# Side-chain swaps in a minibinder against a bacterial thioredoxin family protein

The target is a thioredoxin family protein from bacteria.

Target sequence: MSDVLWQPDYEAAVKEASTSNRPILLELYMDGCGHCARLHKETLVDEKVVAAVNAGFVPVRHEGRGRMDLVKKFDVKGAPTTLILSPQGQEKHRFVGFHDPGEYLRELGKIS

Starting minibinder: PHFFRLRHMRRPRFKDPRAIRVVERAERAIEEGGRYDIEEIIEELYELLFMGHFDEEERRYLEEMLRELKEIRAAQ

In silico complex, binder last:
Amino acid sequence: MSDVLWQPDYEAAVKEASTSNRPILLELYMDGCGHCARLHKETLVDEKVVAAVNAGFVPVRHEGRGRMDLVKKFDVKGAPTTLILSPQGQEKHRFVGFHDPGEYLRELGKIS
Amino acid sequence: PHFFRLRHMRRPRFKDPRAIRVVERAERAIEEGGRYDIEEIIEELYELLFMGHFDEEERRYLEEMLRELKEIRAAQ
Repeated sequence: MSDVLWQPDYEAAVKEASTSNRPILLELYMDGCGHCARLHKETLVDEKVVAAVNAGFVPVRHEGRGRMDLVKKFDVKGAPTTLILSPQGQEKHRFVGFHDPGEYLRELGKIS
Repeated sequence: PHFFRLRHMRRPRFKDPRAIRVVERAERAIEEGGRYDIEEIIEELYELLFMGHFDEEERRYLEEMLRELKEIRAAQ
């Protein structure tokens, strides 16, 4: 069994992404959000999703109320929002809401 | 300029007490030209959109308020 290797915060993710030249996967979620809880409990524990995220991305997540600076910076208007950023922090893709493992993998596959 | 686009939208009847207060503050700021803390109101609108459960009409109104306040901020 393996877990997604979440960075401790966005600033650490930026530093790691710069070093490894891998895109950042930034999730902004909300405690008490049912779609967020489902995503965390069902999708982000799926073995194929975990493998894809850990292999291809620098993953980080934040409760958005504690990081409203990021919510505003990325114009995030719903939870959960998953952002794919270049190693330099430029947004390349986003998707909003619950995605099952297959849907999640398809969204990640939109990044070449 | 697009100062009156919000007045041409149907105003939803918001039920959430936080939304009611924020919407009223935002409407005053838009009409009065933003003497109060526009950045604080923008942040509150982001919070409502991020955390709230609003229907499509409510969301469109909140998003238009956000857009207009951002334009007012940029003009200052």

Every structure and outcome described here is a prediction, and none rests on a binding measurement.

## Round 1: E47Q, M51E and M65A

Swapping E47Q, M51E and M65A into the binder gives a design that scores above the starting one. Q47 keeps its predecessor's contact with target M68. E51 rests against target M30, as the methionine did, and also reaches target R65, whose positive charge may suit an acidic neighbor. Binder position 65 has no lasting target contact before or after, while binder E43 gains a salt bridge to target K72. The credit cannot be divided, and all three swaps enter the baseline, the best design so far.

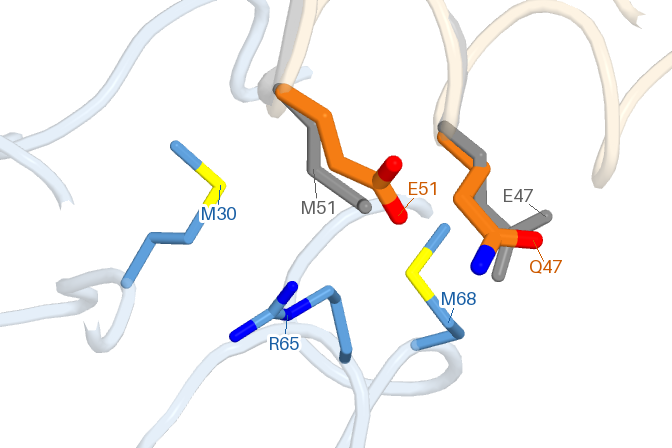
M51E and E47Q near target M30, R65 and M68, with old side chains in gray, new ones in orange and target residues in blue. In every panel, a dashed line is a polar contact in that particular model; some don't hold up in repeat predictions, and the text doesn't count them.

## Round 2: E43R and F50L

With E43R and F50L, the design scores far below the baseline, and no reliable bound arrangement emerges. In the baseline, F50 on the binder's second helix nestles among target L28, Y29, G64, V71, V76, G78 and A79. Leucine is hydrophobic too, but may fill that space less well than a flat ring. E43R, meanwhile, puts a positive charge where glutamate paired with target K72. Either could be responsible, and both are dropped.

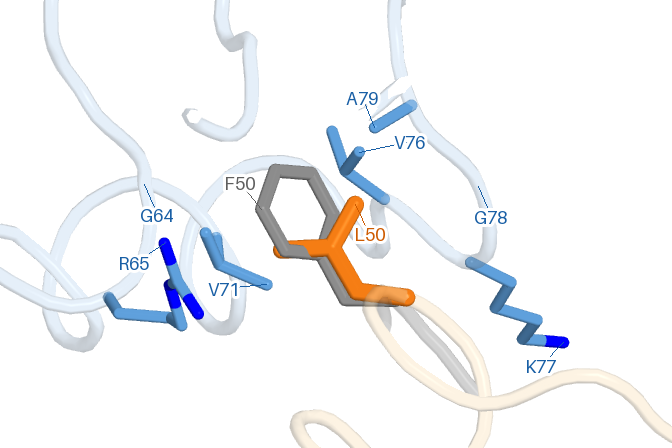
F50L overlaid on the baseline pose, near target V71, V76, G78 and A79.

## Round 3: Y46D, F50S and R59K

Predicted binding is much weaker after Y46D, F50S and R59K, and the binder's placement becomes uncertain. Baseline Y46 lies against target V71, K72, D75 and K77 and hydrogen-bonds to D75, while R59, on the third helix, hydrogen-bonds to the backbone of target K77. Trading two aromatic rings for small polar groups probably removes much of the buried surface. The baseline stays.

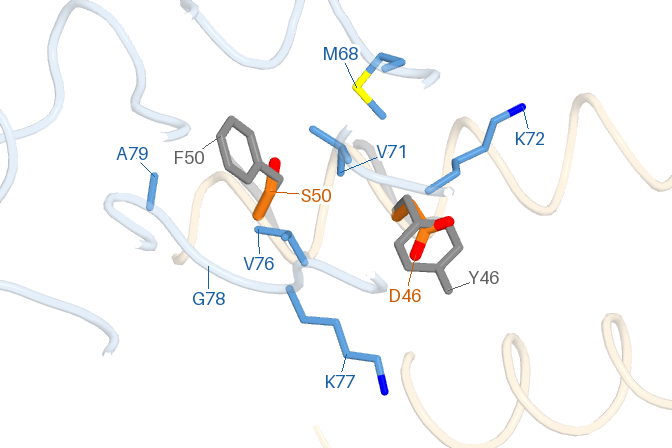
F50S and Y46D superimposed on the baseline pose, with target V71, K72, V76 and K77.

## Round 4: Y46E and L66F

The pair Y46E and L66F is predicted to destabilize the complex severely, leaving no trustworthy pose. Glutamate lacks the tyrosine ring and would bring a negative charge toward target D75. Binder L66 only grazes target K77, and a bulkier residue there might disturb the packing of the binder's helices. Neither swap is kept.

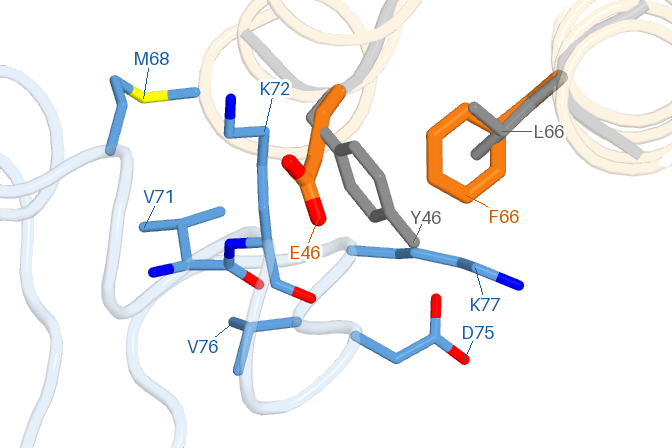
Y46E and L66F placed on the baseline pose, beside target V71, K72, D75 and K77.

## Round 5: E39D and K70V

E39D with K70V scores far below the baseline and cannot be positioned with confidence. Binder E39 makes only marginal contact with target K72 in this baseline, and aspartate has less reach. Binder K70 forms a salt bridge with target D75 that valine cannot supply. Losing that charge pair is a plausible cause, though it is not tested alone. Both swaps are discarded.

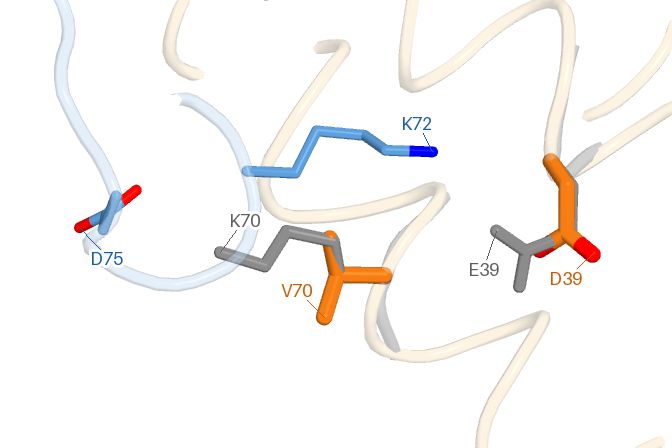
K70V and E39D overlaid on the baseline pose, with target K72 and D75.

## Round 6: E43T and E44G

Predicted binding is stronger with E43T and E44G. T43 replaces the salt bridge to target K72 with a hydrogen bond, still lies against that lysine, and adds contact with target M68. Threonine offers both a hydroxyl and a methyl group, which may suit a spot between a charged and a nonpolar residue. Position 44 stays clear of the target, although the glycine could contribute indirectly. Both swaps join the baseline.

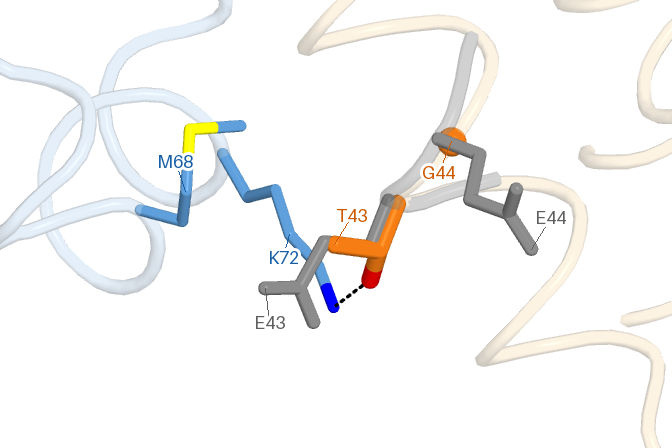
E43T and E44G with target M68 and K72.

## Round 7: Y46K, L49Y and E51F

Together, Y46K, L49Y and E51F are predicted to destabilize the complex greatly, and no dependable pose is found. Lysine could in principle pair with target D75, but it gives up the ring at position 46. Tyrosine adds bulk where L49 meets target K77, and phenylalanine removes the negative charge beside target R65. The failure may have several sources, and the baseline is unchanged.

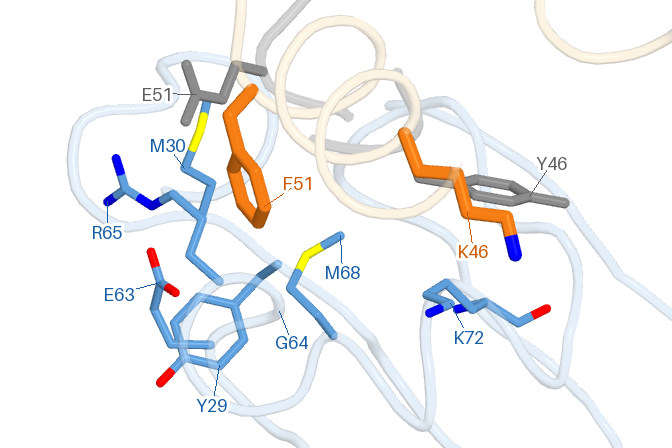
Y46K and E51F superimposed on the baseline pose, near target M30, R65, M68 and K72.

## Round 8: E39P, L49V and L66F

The variant carrying E39P, L49V and L66F scores far below the baseline. E39 forms a salt bridge with target K72 in the current baseline, whereas P39 hardly reaches it, and proline can also strain a helix. V49 and F66 both contact target K77. That lysine gains a salt bridge from binder E63, but also has the positive charge of binder K70 close by. The lost bridge and this repulsion may outweigh the new contacts. None of the swaps is retained.

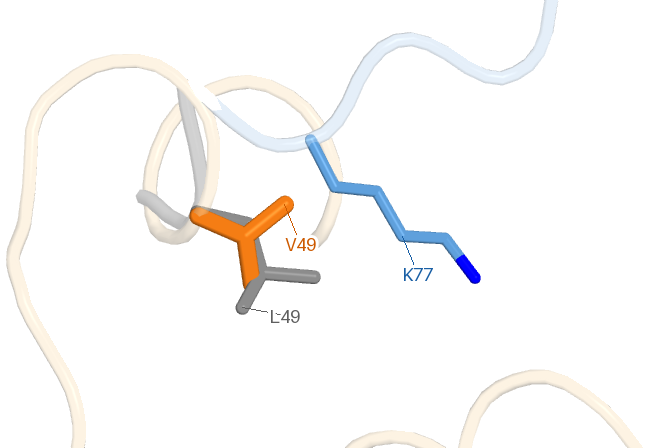
L49V next to target K77.

## Round 9: R5L, L49I and H53G

R5L, L49I and H53G are predicted to stabilize the complex. I49 leans on target K77 as leucine did, and binder loop positions 5 and 53 have no persistent target contact in either form. Binder Q47 picks up target R65, while Y46 loses touch with target V71 and K77 but keeps its hydrogen bond to D75. These contacts do not clearly explain the gain. All three swaps are carried forward.

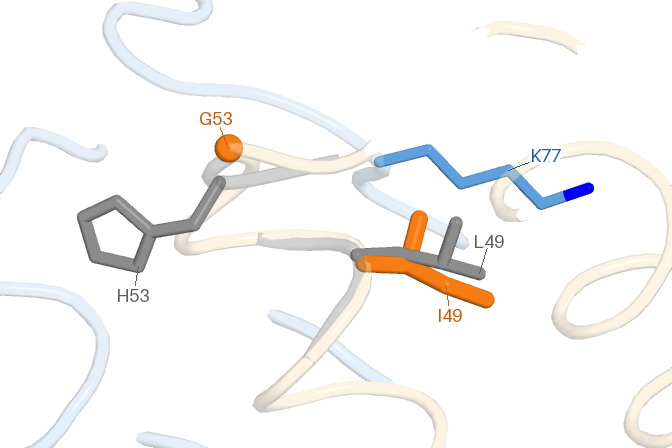
L49I and H53G, shown with target K77.

## Round 10: Y46L and L66Y

Predicted binding is weaker with Y46L and L66Y. L46 sits against target M68, V71 and K72 but cannot hydrogen-bond to D75. Y66 supplies that bond instead and touches target D75 and K77. Elsewhere, binder Q47 loses target R65 and F50 loses target Y29. Moving the tyrosine to the third helix apparently does not reproduce the original fit, so the baseline stands.

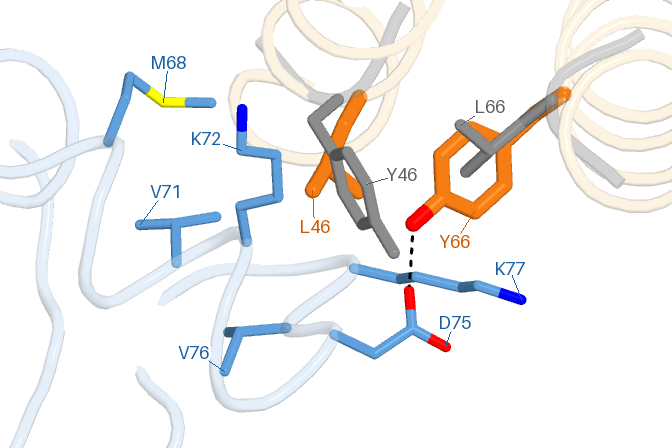
Y46L and L66Y among target M68, V71, K72, D75 and K77.

## Round 11: F50I, E51R and R59H

Introducing F50I, E51R and R59H gives a design that scores far below the baseline, with no well-defined placement. Branched isoleucine is probably a poor substitute for the F50 ring, whose neighbors now include target R65. Arginine at 51 would face that same positive residue, and histidine may be too short for the bond R59 makes to the target backbone. The set is rejected.

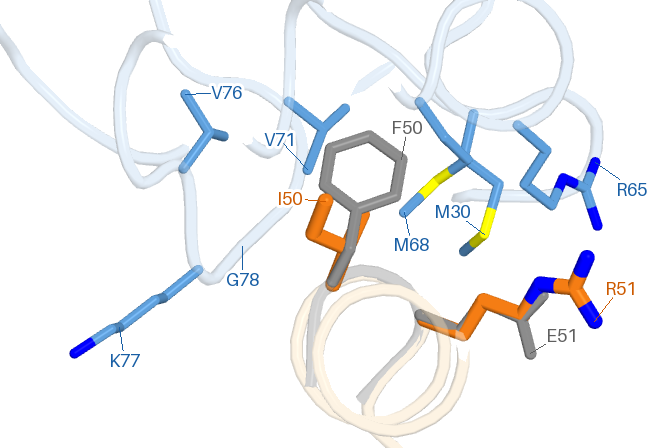
F50I and E51R placed on the baseline pose, near target M30, R65, V71 and V76.

## Round 12: Q47R, R59E and E63H

Q47R, R59E and E63H leave predicted binding about the same. R47 keeps the contacts with target R65 and M68 and adds a hydrogen bond to the R65 backbone, at the price of bringing two positive charges together. E59 loses the bond to the backbone of target K77, while H63 meets that lysine more fully than glutamate did. Gains and losses may cancel, and R59 appears dispensable in this combination. The baseline is retained.

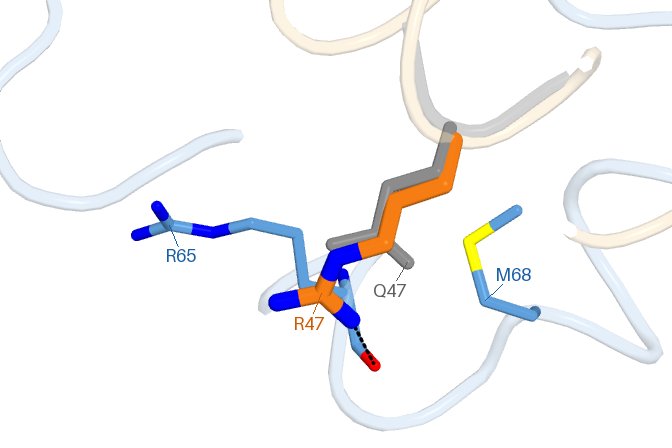
Q47R beside target R65 and M68.

## Round 13: E51R, R59L and E63S

Much weaker predicted binding follows E51R, R59L and E63S. R51 still touches target M30 but no longer R65, and neither L59 nor S63 holds on to the target. Binder T43 also loses target M68, and Q47 loses R65. Since round 12 tolerates losing the R59 bond, the charge reversal at 51 is a reasonable suspect, though nothing replaces the contacts with target K77 here either. The swaps are set aside.

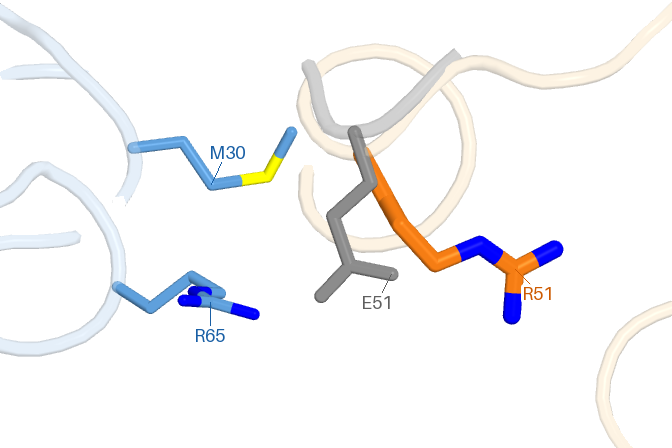
E51R with target M30 and R65.

## Round 14: Y46D, Q47V and E51Y

The combination Y46D, Q47V and E51Y scores far below the baseline and yields no credible pose. Aspartate would put a like charge near target D75 in place of the tyrosine's hydrogen bond. Valine shortens the side chain that spans target R65 and M68, and tyrosine at 51 removes the acid beside R65. Any of these could contribute, and none is kept.

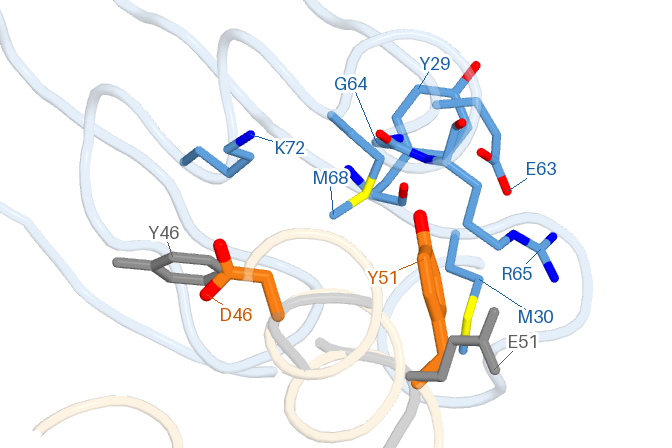
Y46D and E51Y overlaid on the baseline pose, near target M30, R65, M68 and K72.

## Round 15: I42M, Q47R and L66F

I42M, Q47R and L66F are predicted to destabilize the complex sharply, leaving the binder's position unresolved. Baseline I42 and L66 only brush target K72 and K77, respectively, so the old contacts explain little. Q47R is tolerated in round 12, whereas every variant containing L66F has fared badly. That points tentatively to position 66, without clearing I42M. The baseline remains.

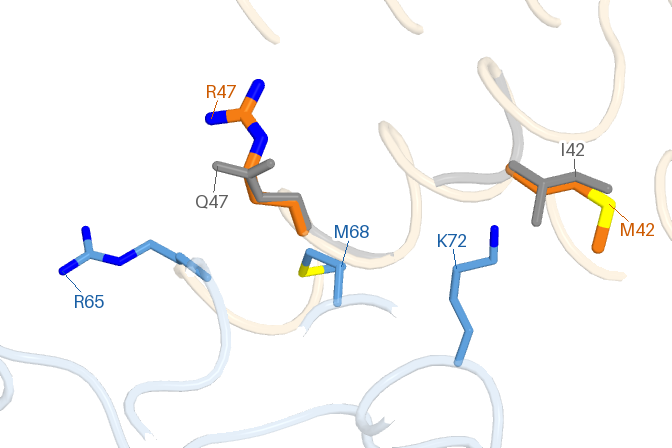
Q47R and I42M superimposed on the baseline pose, with target R65, M68 and K72.

## Round 16: Y46Q, R59I and E63D

With Y46Q, R59I and E63D, predicted binding is far weaker. Q46 keeps contact with target K72 but loses both the packing and the hydrogen bond at D75. I59 falls away from the target, while D63 forms a salt bridge with target K77. The new charge pair evidently cannot make up for the losses, of which the tyrosine is probably the larger. These swaps are dropped.

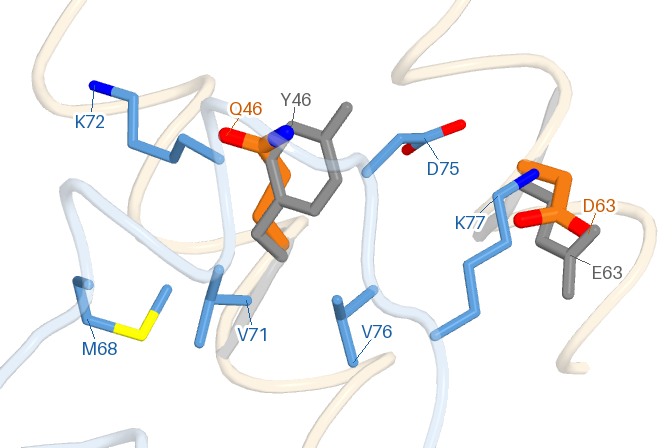
Y46Q and E63D near target K72, D75 and K77.

## Round 17: F50D, E51L and R59K

The design with F50D, E51L and R59K scores far below the baseline and lacks a convincing pose. Aspartate would place a charge in the largely nonpolar site of F50, where shedding its water is likely costly. Leucine removes the acid next to target R65, and lysine may not reproduce the R59 bond to the target backbone. The baseline holds.

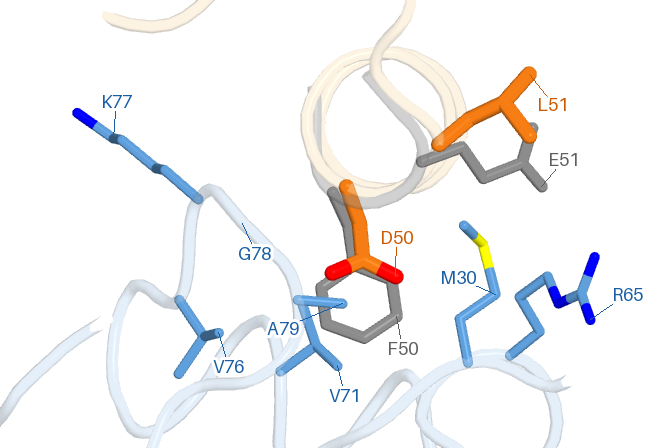
F50D and E51L placed on the baseline pose, among target M30, R65, V71, V76 and A79.

## What this target wants from a binder

The best design overall comes from round 9 and carries R5L, E43T, E44G, E47Q, L49I, M51E, H53G and M65A. It scores far above the start, and its interface is predicted with confidence.

Final minibinder: PHFFLLRHMRRPRFKDPRAIRVVERAERAIEEGGRYDIEEIITGLYQLIFEGGFDEEERRYLEEALRELKEIRAAQ

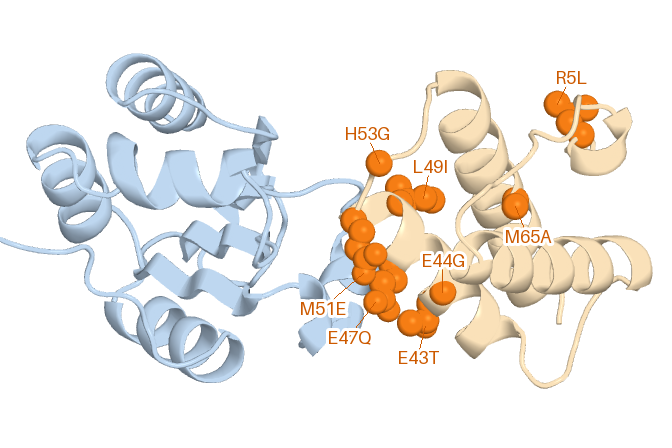
The final complex, with the target in pale blue, the binder in pale orange and side chains that differ from the start as orange spheres.

Because swaps always come in groups, the preferences at single positions are inferences. The predictions favor two aromatic residues on the binder's second helix: F50 among target L28, Y29, G64, R65, V71, V76, G78 and A79, and Y46 against target K72 with a hydrogen bond to D75. Every variant replacing either scores below its baseline, even when the substitute is hydrophobic.

Around these rings, the predictions favor a small hydrogen-bonding residue, T43, at target M68 and K72, a neutral polar Q47 across R65 and M68, and an aliphatic I49 against K77. They also favor complementary charges: binder E39 with target K72, E51 beside R65, and K70 with D75. The bond from R59 to the backbone of target K77 seems more negotiable.

The changes they disfavor are losing either ring, removing or reversing the charge at 51, placing an aromatic residue at 66, and putting proline at helical position 39. An added salt bridge to target K77 does not rescue either variant that gains one.